# Nanobody design against an Aliidiomarina chaperone

The target was a molecular chaperone from Aliidiomarina, or possibly one domain of it.

Target: MKNLIKSILLVTALAATSLGMSATASAETNRIAVVDVGAVFQQLPQRDEIAQSLQREFRERIERMQEMEQEIGELRERIQRDESIMSEDERNQAMQEFEQRVGQAQQRGEELNEEMRRRQNEERDRLLSQMQTVIAGIAEEEGYDIVLEANSVAFARDSYDISSKIIEEMTND

Starting nanobody, numbered sequentially: QVQLQESGGGLVQAGGSLRLSCAASGNIFLLYGMGWYRQAPGKEREFVAAIPSVLLTTYADSVKGRFTISRDNAKNTVYLQMNSLKPEDTAVYYCASVDDWYWGQGTQVTVSS

Structure prediction before any mutation:
Amino acid sequence: MKNLIKSILLVTALAATSLGMSATASAETNRIAVVDVGAVFQQLPQRDEIAQSLQREFRERIERMQEMEQEIGELRERIQRDESIMSEDERNQAMQEFEQRVGQAQQRGEELNEEMRRRQNEERDRLLSQMQTVIAGIAEEEGYDIVLEANSVAFARDSYDISSKIIEEMTND
Amino acid sequence: QVQLQESGGGLVQAGGSLRLSCAASGNIFLLYGMGWYRQAPGKEREFVAAIPSVLLTTYADSVKGRFTISRDNAKNTVYLQMNSLKPEDTAVYYCASVDDWYWGQGTQVTVSS
């Protein structure tokens, strides 16, 4: 605090040179770029690669669920077809089996769907983290001091937009 | 890249039927739940129906009993069978994944009285 006050008074005595130089140097070092993160994300082929990878991860479990659903459908049709020749006890037993299979399929389906969503979110977050790394790398390479997201900017000339460069870097490298 | 393309829209009289199709250019239907949404002139987009990969289908109350969503995974296609159509069903109908990663361009459905 005391040194800051003394520095301000000394800088005032040298203000014609040192303050002007500091302000000029600060203004000269600010290079700005803009990225449309949403547009970049929507154009990455890695979305489709992630989708196919996740489908291979879950294929057996999804196919098992589809088999359970088919078996339930066949049971329902058998009950509907044979209802008139079933005893009351046979009909009640078939109905209980149907309800139990539906309940099991619903519980397993909900658990599987939640796991798939969790894995989809993990892969999306990993892809977005990779994009942030590429943005930082391009900023260092090109000498950008600030990279703004397009949503936070009312206007920028096309020459400020590096979204295409980000897409190229993430697609080819 | 995966893209969704709707088809089957058009003009139909009240009480009529239409079948909408949504074809994907890539294989996404094993993992993704798919749905139909619609937007009428001057209104917000609203949910119509969804078919998940492993859960039961769901419907908006306004279409329940009249519309049926189905899927053919071999063709990468989702369908919306629309029966007993009403003038208030007039809208642009969009196909989308439930997580809204993928959207189609929409198809117009017009129901005249």

All structures and binding effects here were computed, not measured, and may be mistaken.

## Round 1: Tyr102 to Leu

Swapping Tyr102 to Leu in CDR3 gave a poorer predicted binder than the starting design, which remained the reference. The tyrosine had rested against target Arg47 and hydrogen-bonded to target Asp48. Leucine has neither a ring nor a hydroxyl to continue that pairing, and the variant could not be placed reliably.

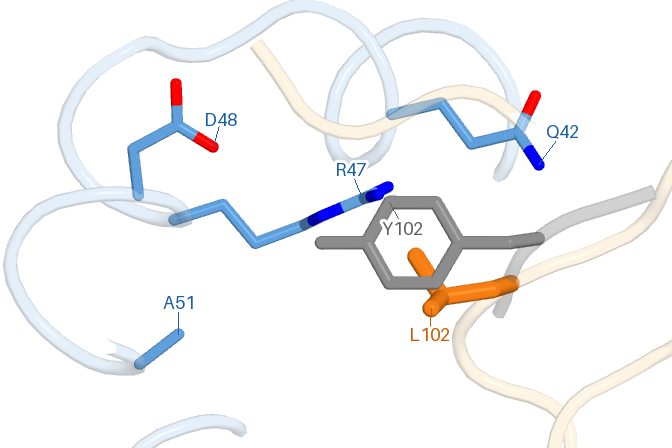
Tyr102 to Leu near target Arg47 and Asp48, with the old side chain gray, the new one orange and target residues blue. The close-ups each come from a single predicted structure, whose polar contacts are dashed; the discussion ignores those that don't recur across predictions.

## Round 2: Val54 to Pro

With Val54 to Pro in CDR2, the nanobody underperformed in silico. Valine had nestled against the target's Ile62, Met65 and Gly109, a largely nonpolar patch. Proline restricts the backbone and may have distorted the loop, but the new pose was too uncertain to tell.

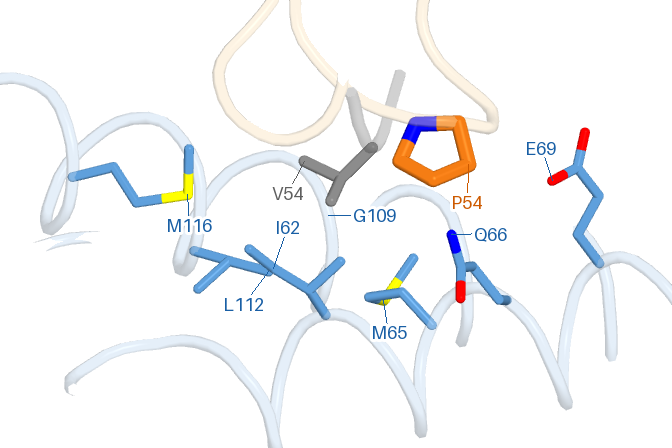
Val54 to Pro near target Ile62, Met65 and Gly109.

## Round 3: Ile28 to Ser

The CDR1 swap Ile28 to Ser produced a poorer predicted binder. Isoleucine had only grazed target Gln55, and the serine variant had no dependable pose, so the contacts left the result unexplained.

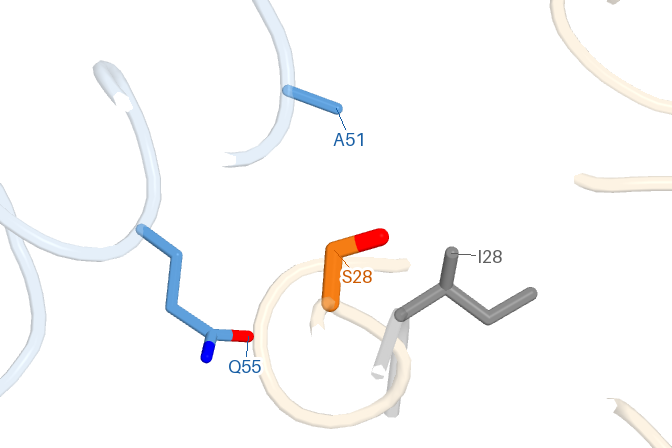
Ile28 to Ser near target Ala51 and Gln55.

## Round 4: Leu30 to Val

Leu30 to Val, also in CDR1, underperformed in silico. Leucine had leaned on target Arg59 and Ile62 while its backbone hydrogen-bonded to target Gln55. The shorter valine perhaps could not reach that surface, although its placement was uncertain.

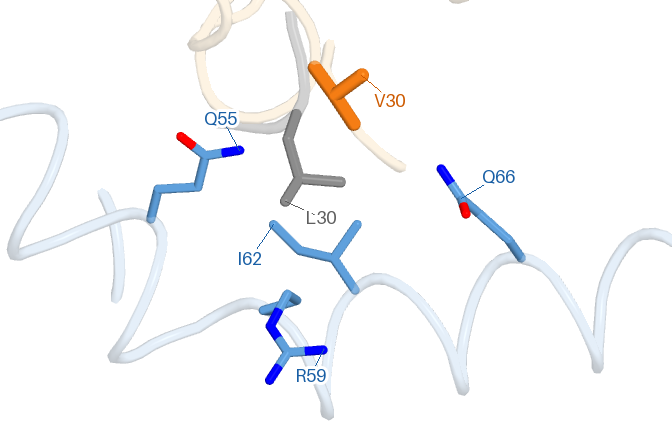
Leu30 to Val near target Gln55, Arg59 and Ile62.

## Round 5: Tyr102 to Pro

A poorer predicted binder came from Tyr102 to Pro, and the starting design stayed the reference. No trustworthy pose emerged. Like leucine, proline lacked the aromatic face and hydroxyl that had engaged target Arg47 and Asp48.

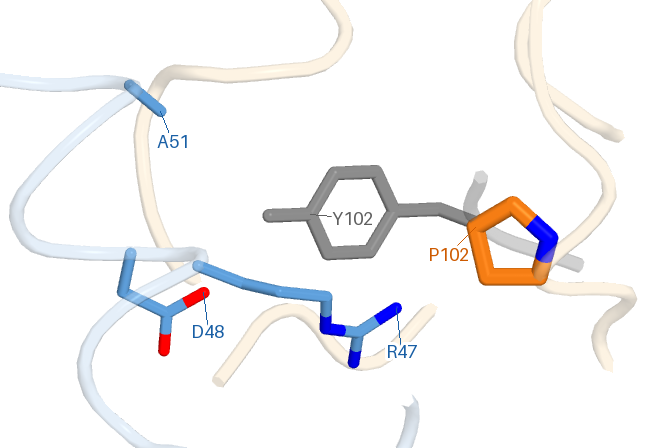
Tyr102 to Pro near target Arg47 and Asp48, with the variant laid onto the earlier design's pose.

## Round 6: Asp99 to Gly

Asp99 to Gly in CDR3 outperformed the reference in silico and replaced it. Aspartate had merely brushed target Gln120, whereas the glycine backbone hydrogen-bonded to target Arg124. Elsewhere, binder Gln1 gained packing against target Gln43, binder Tyr32 met target Gln120, and the backbone of binder Trp101 bonded to target Gln42. The loop may have settled differently in this background.

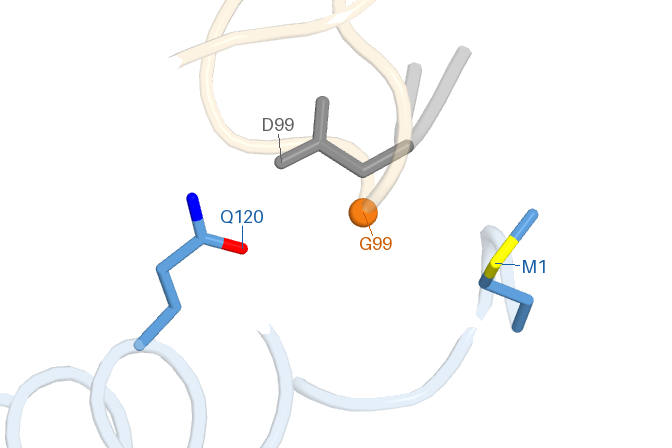
Asp99 to Gly near target Met1 and Gln120.

## Round 7: Leu30 to Ala

The Gly99 reference became a poorer predicted binder with Leu30 to Ala. Leucine's packing on target Gln55, Arg59 and Ile62 and its backbone bond to Gln55 gave way to a faint touch on Ile62. Binder Leu31 picked up target Ala51, which apparently did not compensate.

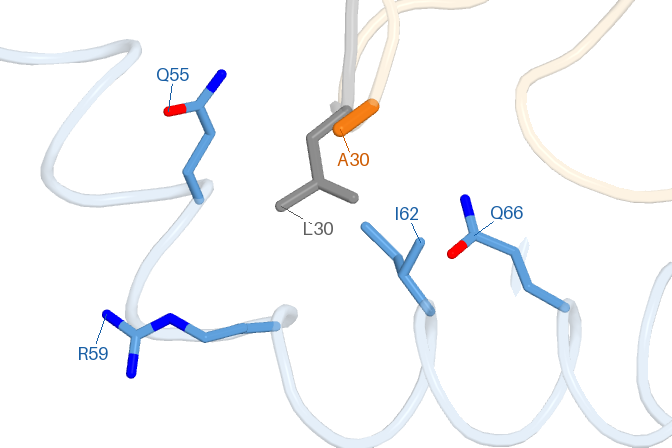
Leu30 to Ala near target Gln55, Arg59 and Ile62.

## Round 8: Gly99 to Ala

Gly99 to Ala underperformed by a wide margin in silico. Glycine had bonded to target Arg124 through its backbone, while the alanine variant had no reliable pose. Crowding by the methyl group would be an incomplete explanation, since the larger aspartate had fitted here earlier.

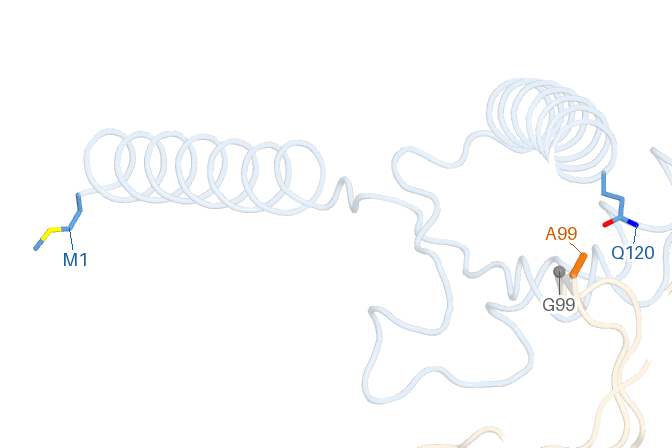
Gly99 to Ala near target Met1 and Gln120.

## Round 9: Leu30 to Ser

Changing Leu30 to Ser made a poorer predicted binder. Serine only skimmed target Gln55 and Ile62. Binder Leu31 gained target Ala51 but lost target Met116, and binder Trp101 lost its backbone bond to target Gln42. Together with valine and alanine, this suggested that the site needed leucine's nonpolar reach.

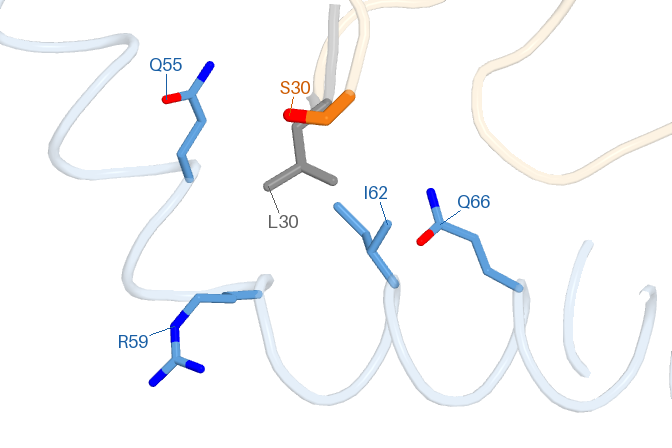
Leu30 to Ser near target Gln55, Arg59 and Ile62.

## Round 10: Val98 to Ile

Val98 to Ile in CDR3 yielded a better predicted binder, which became the reference. Valine had made no persistent contact, but isoleucine lay against target Arg117, its extra carbon plausibly reaching the arginine's aliphatic stem. Binder Tyr102 also gained a hydrogen bond to the backbone of target Arg47.

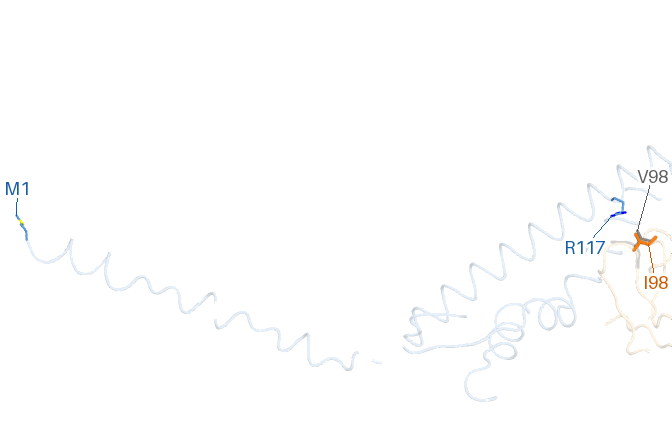
Val98 to Ile near target Met1 and Arg117.

## Round 11: Ile28 to Thr

In silico, Ile28 to Thr badly underperformed the new reference. Isoleucine had lightly touched target Ala51 and Gln55, and threonine still grazed Gln55. However, binder Asn27 lost its backbone bond to Gln55, and binder Gln1 lost its packing and hydrogen bond with target Gln43. Given the serine result too, the nonpolar isoleucine may have helped position its neighbors.

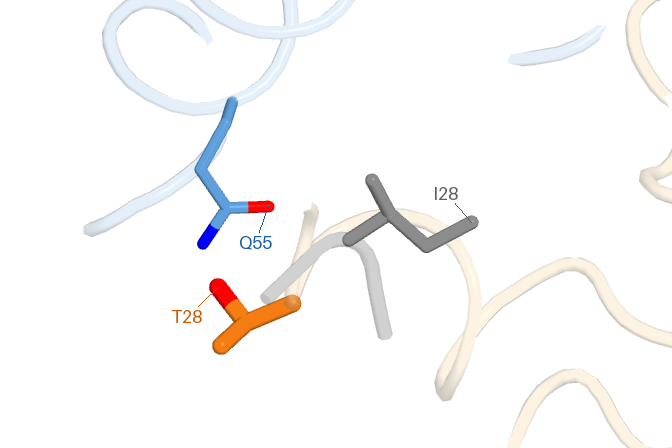
Ile28 to Thr near target Gln55, with the old binder laid onto the new pose.

## Round 12: Tyr32 to Phe

The CDR1 swap Tyr32 to Phe outperformed the reference in silico and was carried forward. Both rings sat against target Ala51 and Gln120, so the hydroxyl seemed dispensable. Binder Trp101 gained packing on target Ala51 and Leu54, and the backbone of binder Val2 bonded to target Arg47. These gains apparently outweighed the loss of binder Gln1's contact with target Pro45 and binder Tyr102's bond to the Arg47 backbone.

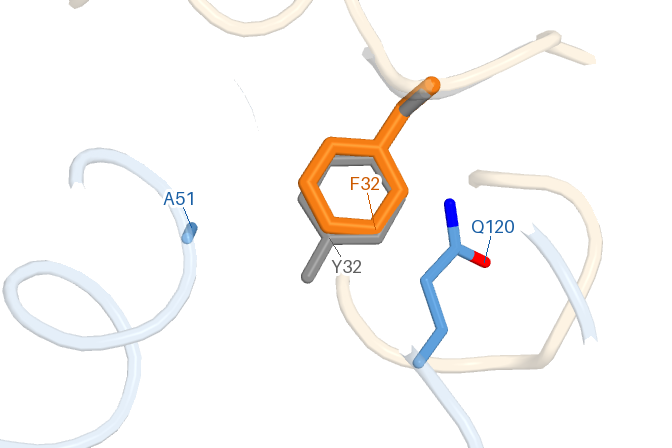
Tyr32 to Phe near target Ala51 and Gln120.

## Round 13: Gly99 to Asp

Gly99 to Asp, restoring the original residue, performed about as well in silico as the reference, which kept its glycine. By now glycine only brushed target Arg124. Aspartate hydrogen-bonded to target Gln120, but binder Phe32 lost its packing there, possibly an even trade. Glycine's earlier advantage thus appeared to depend on the surrounding sequence.

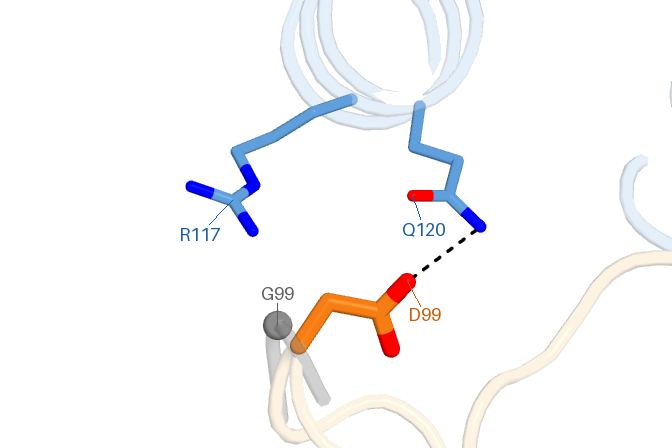
Gly99 to Asp near target Arg117 and Gln120.

## Round 14: Phe29 to Asn

With Phe29 to Asn in CDR1, the design was a far poorer predicted binder. Phenylalanine had scarcely met target Gln55, and asparagine made no lasting contact. Yet backbone bonds vanished from binder Asn27 to target Gln52, and from binder Leu30 and Leu31 to target Gln55. The ring probably supported the loop's shape.

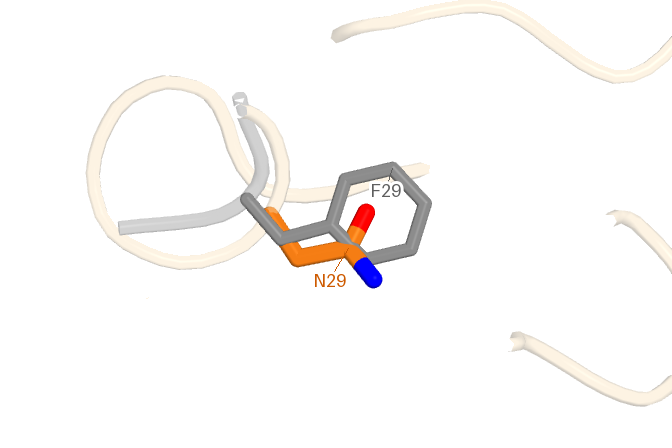
Phe29 to Asn, with no target residue close enough to be drawn.

## Round 15: Val54 to Ser

Val54 to Ser underperformed in silico. Serine hydrogen-bonded to target Asn113 but gave up valine's packing on target Ile62, Met65, Gly109, Asn113 and Met116. Binder Asn27 and Leu30 also lost backbone bonds to target Gln52 and Gln55, respectively, and Leu30 left target Arg59. A polar bond seemed a poor substitute for covering this hydrophobic patch.

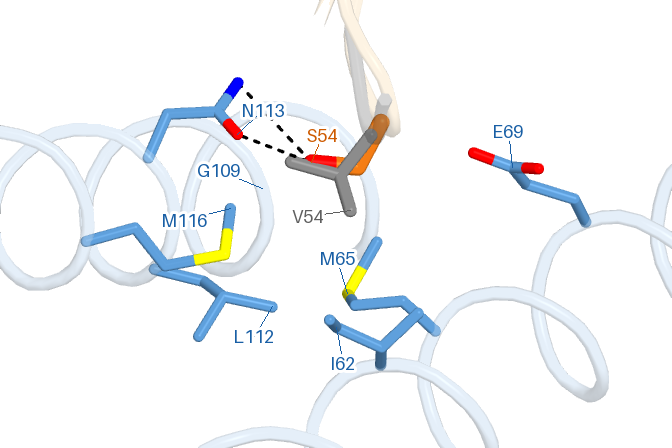
Val54 to Ser near target Ile62, Met65, Gly109, Asn113 and Met116.

## Round 16: Tyr102 to Glu

Tyr102 to Glu resulted in a much poorer predicted binder, with no credible pose. It removed the ring and hydroxyl that had engaged target Arg47 and Asp48, and its negative charge may also have been repelled by Asp48.

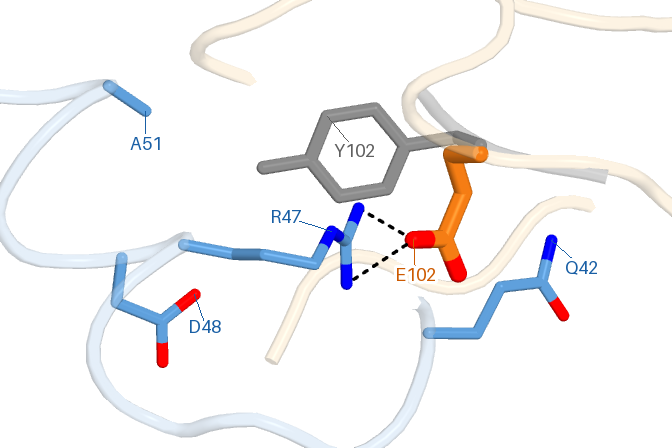
Tyr102 to Glu near target Arg47 and Asp48.

## The final design

The best design was the reference from round 12, carrying Asp99 to Gly, Val98 to Ile and Tyr32 to Phe. It was a far better predicted binder than the start, with a confidently modelled interface.

Final nanobody: QVQLQESGGGLVQAGGSLRLSCAASGNIFLLFGMGWYRQAPGKEREFVAAIPSVLLTTYADSVKGRFTISRDNAKNTVYLQMNSLKPEDTAVYYCASIGDWYWGQGTQVTVSS

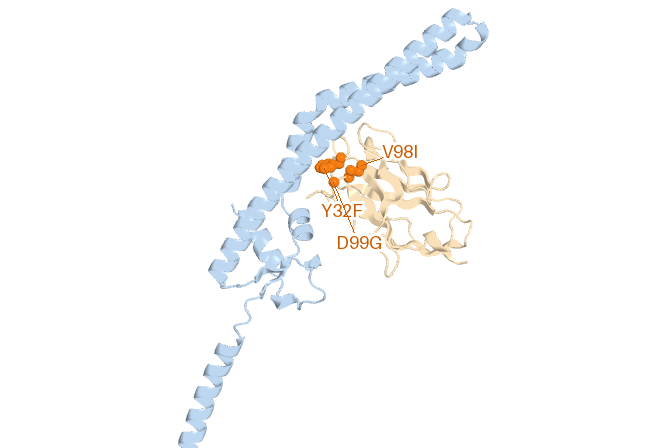
The final complex, with the target pale blue, the binder pale orange and side chains that differ from the start as orange spheres.

## What the predictions favored

The predictions favored nonpolar side chains along the target's helices. In the binder, these were Leu30 against target Arg59 and Ile62, Val54 against target Ile62, Met65 and Met116, and a plain aromatic ring, Phe32, against target Ala51 and Gln120. Binder Tyr102 supplied a ring for target Arg47 and a hydroxyl for target Asp48. Binder Leu31, Leu55 and especially Trp101, which spanned target Phe41, Leu54 and Arg124, also carried the interface but were never swapped.

Backbone bonds from CDR1 to target Gln52 and Gln55 seemed to depend on hydrophobic residues at binder positions 28 and 29. Isoleucine was preferred at binder position 98, although its contact with target Arg117 was not among the final model's main contacts. Binder position 99 ultimately accepted glycine or aspartate.

In the binder, the predictions argued against shortening Leu30, small polar residues at 28 and 29, proline or serine at 54, alanine at 99, and leucine, proline or especially glutamate at 102.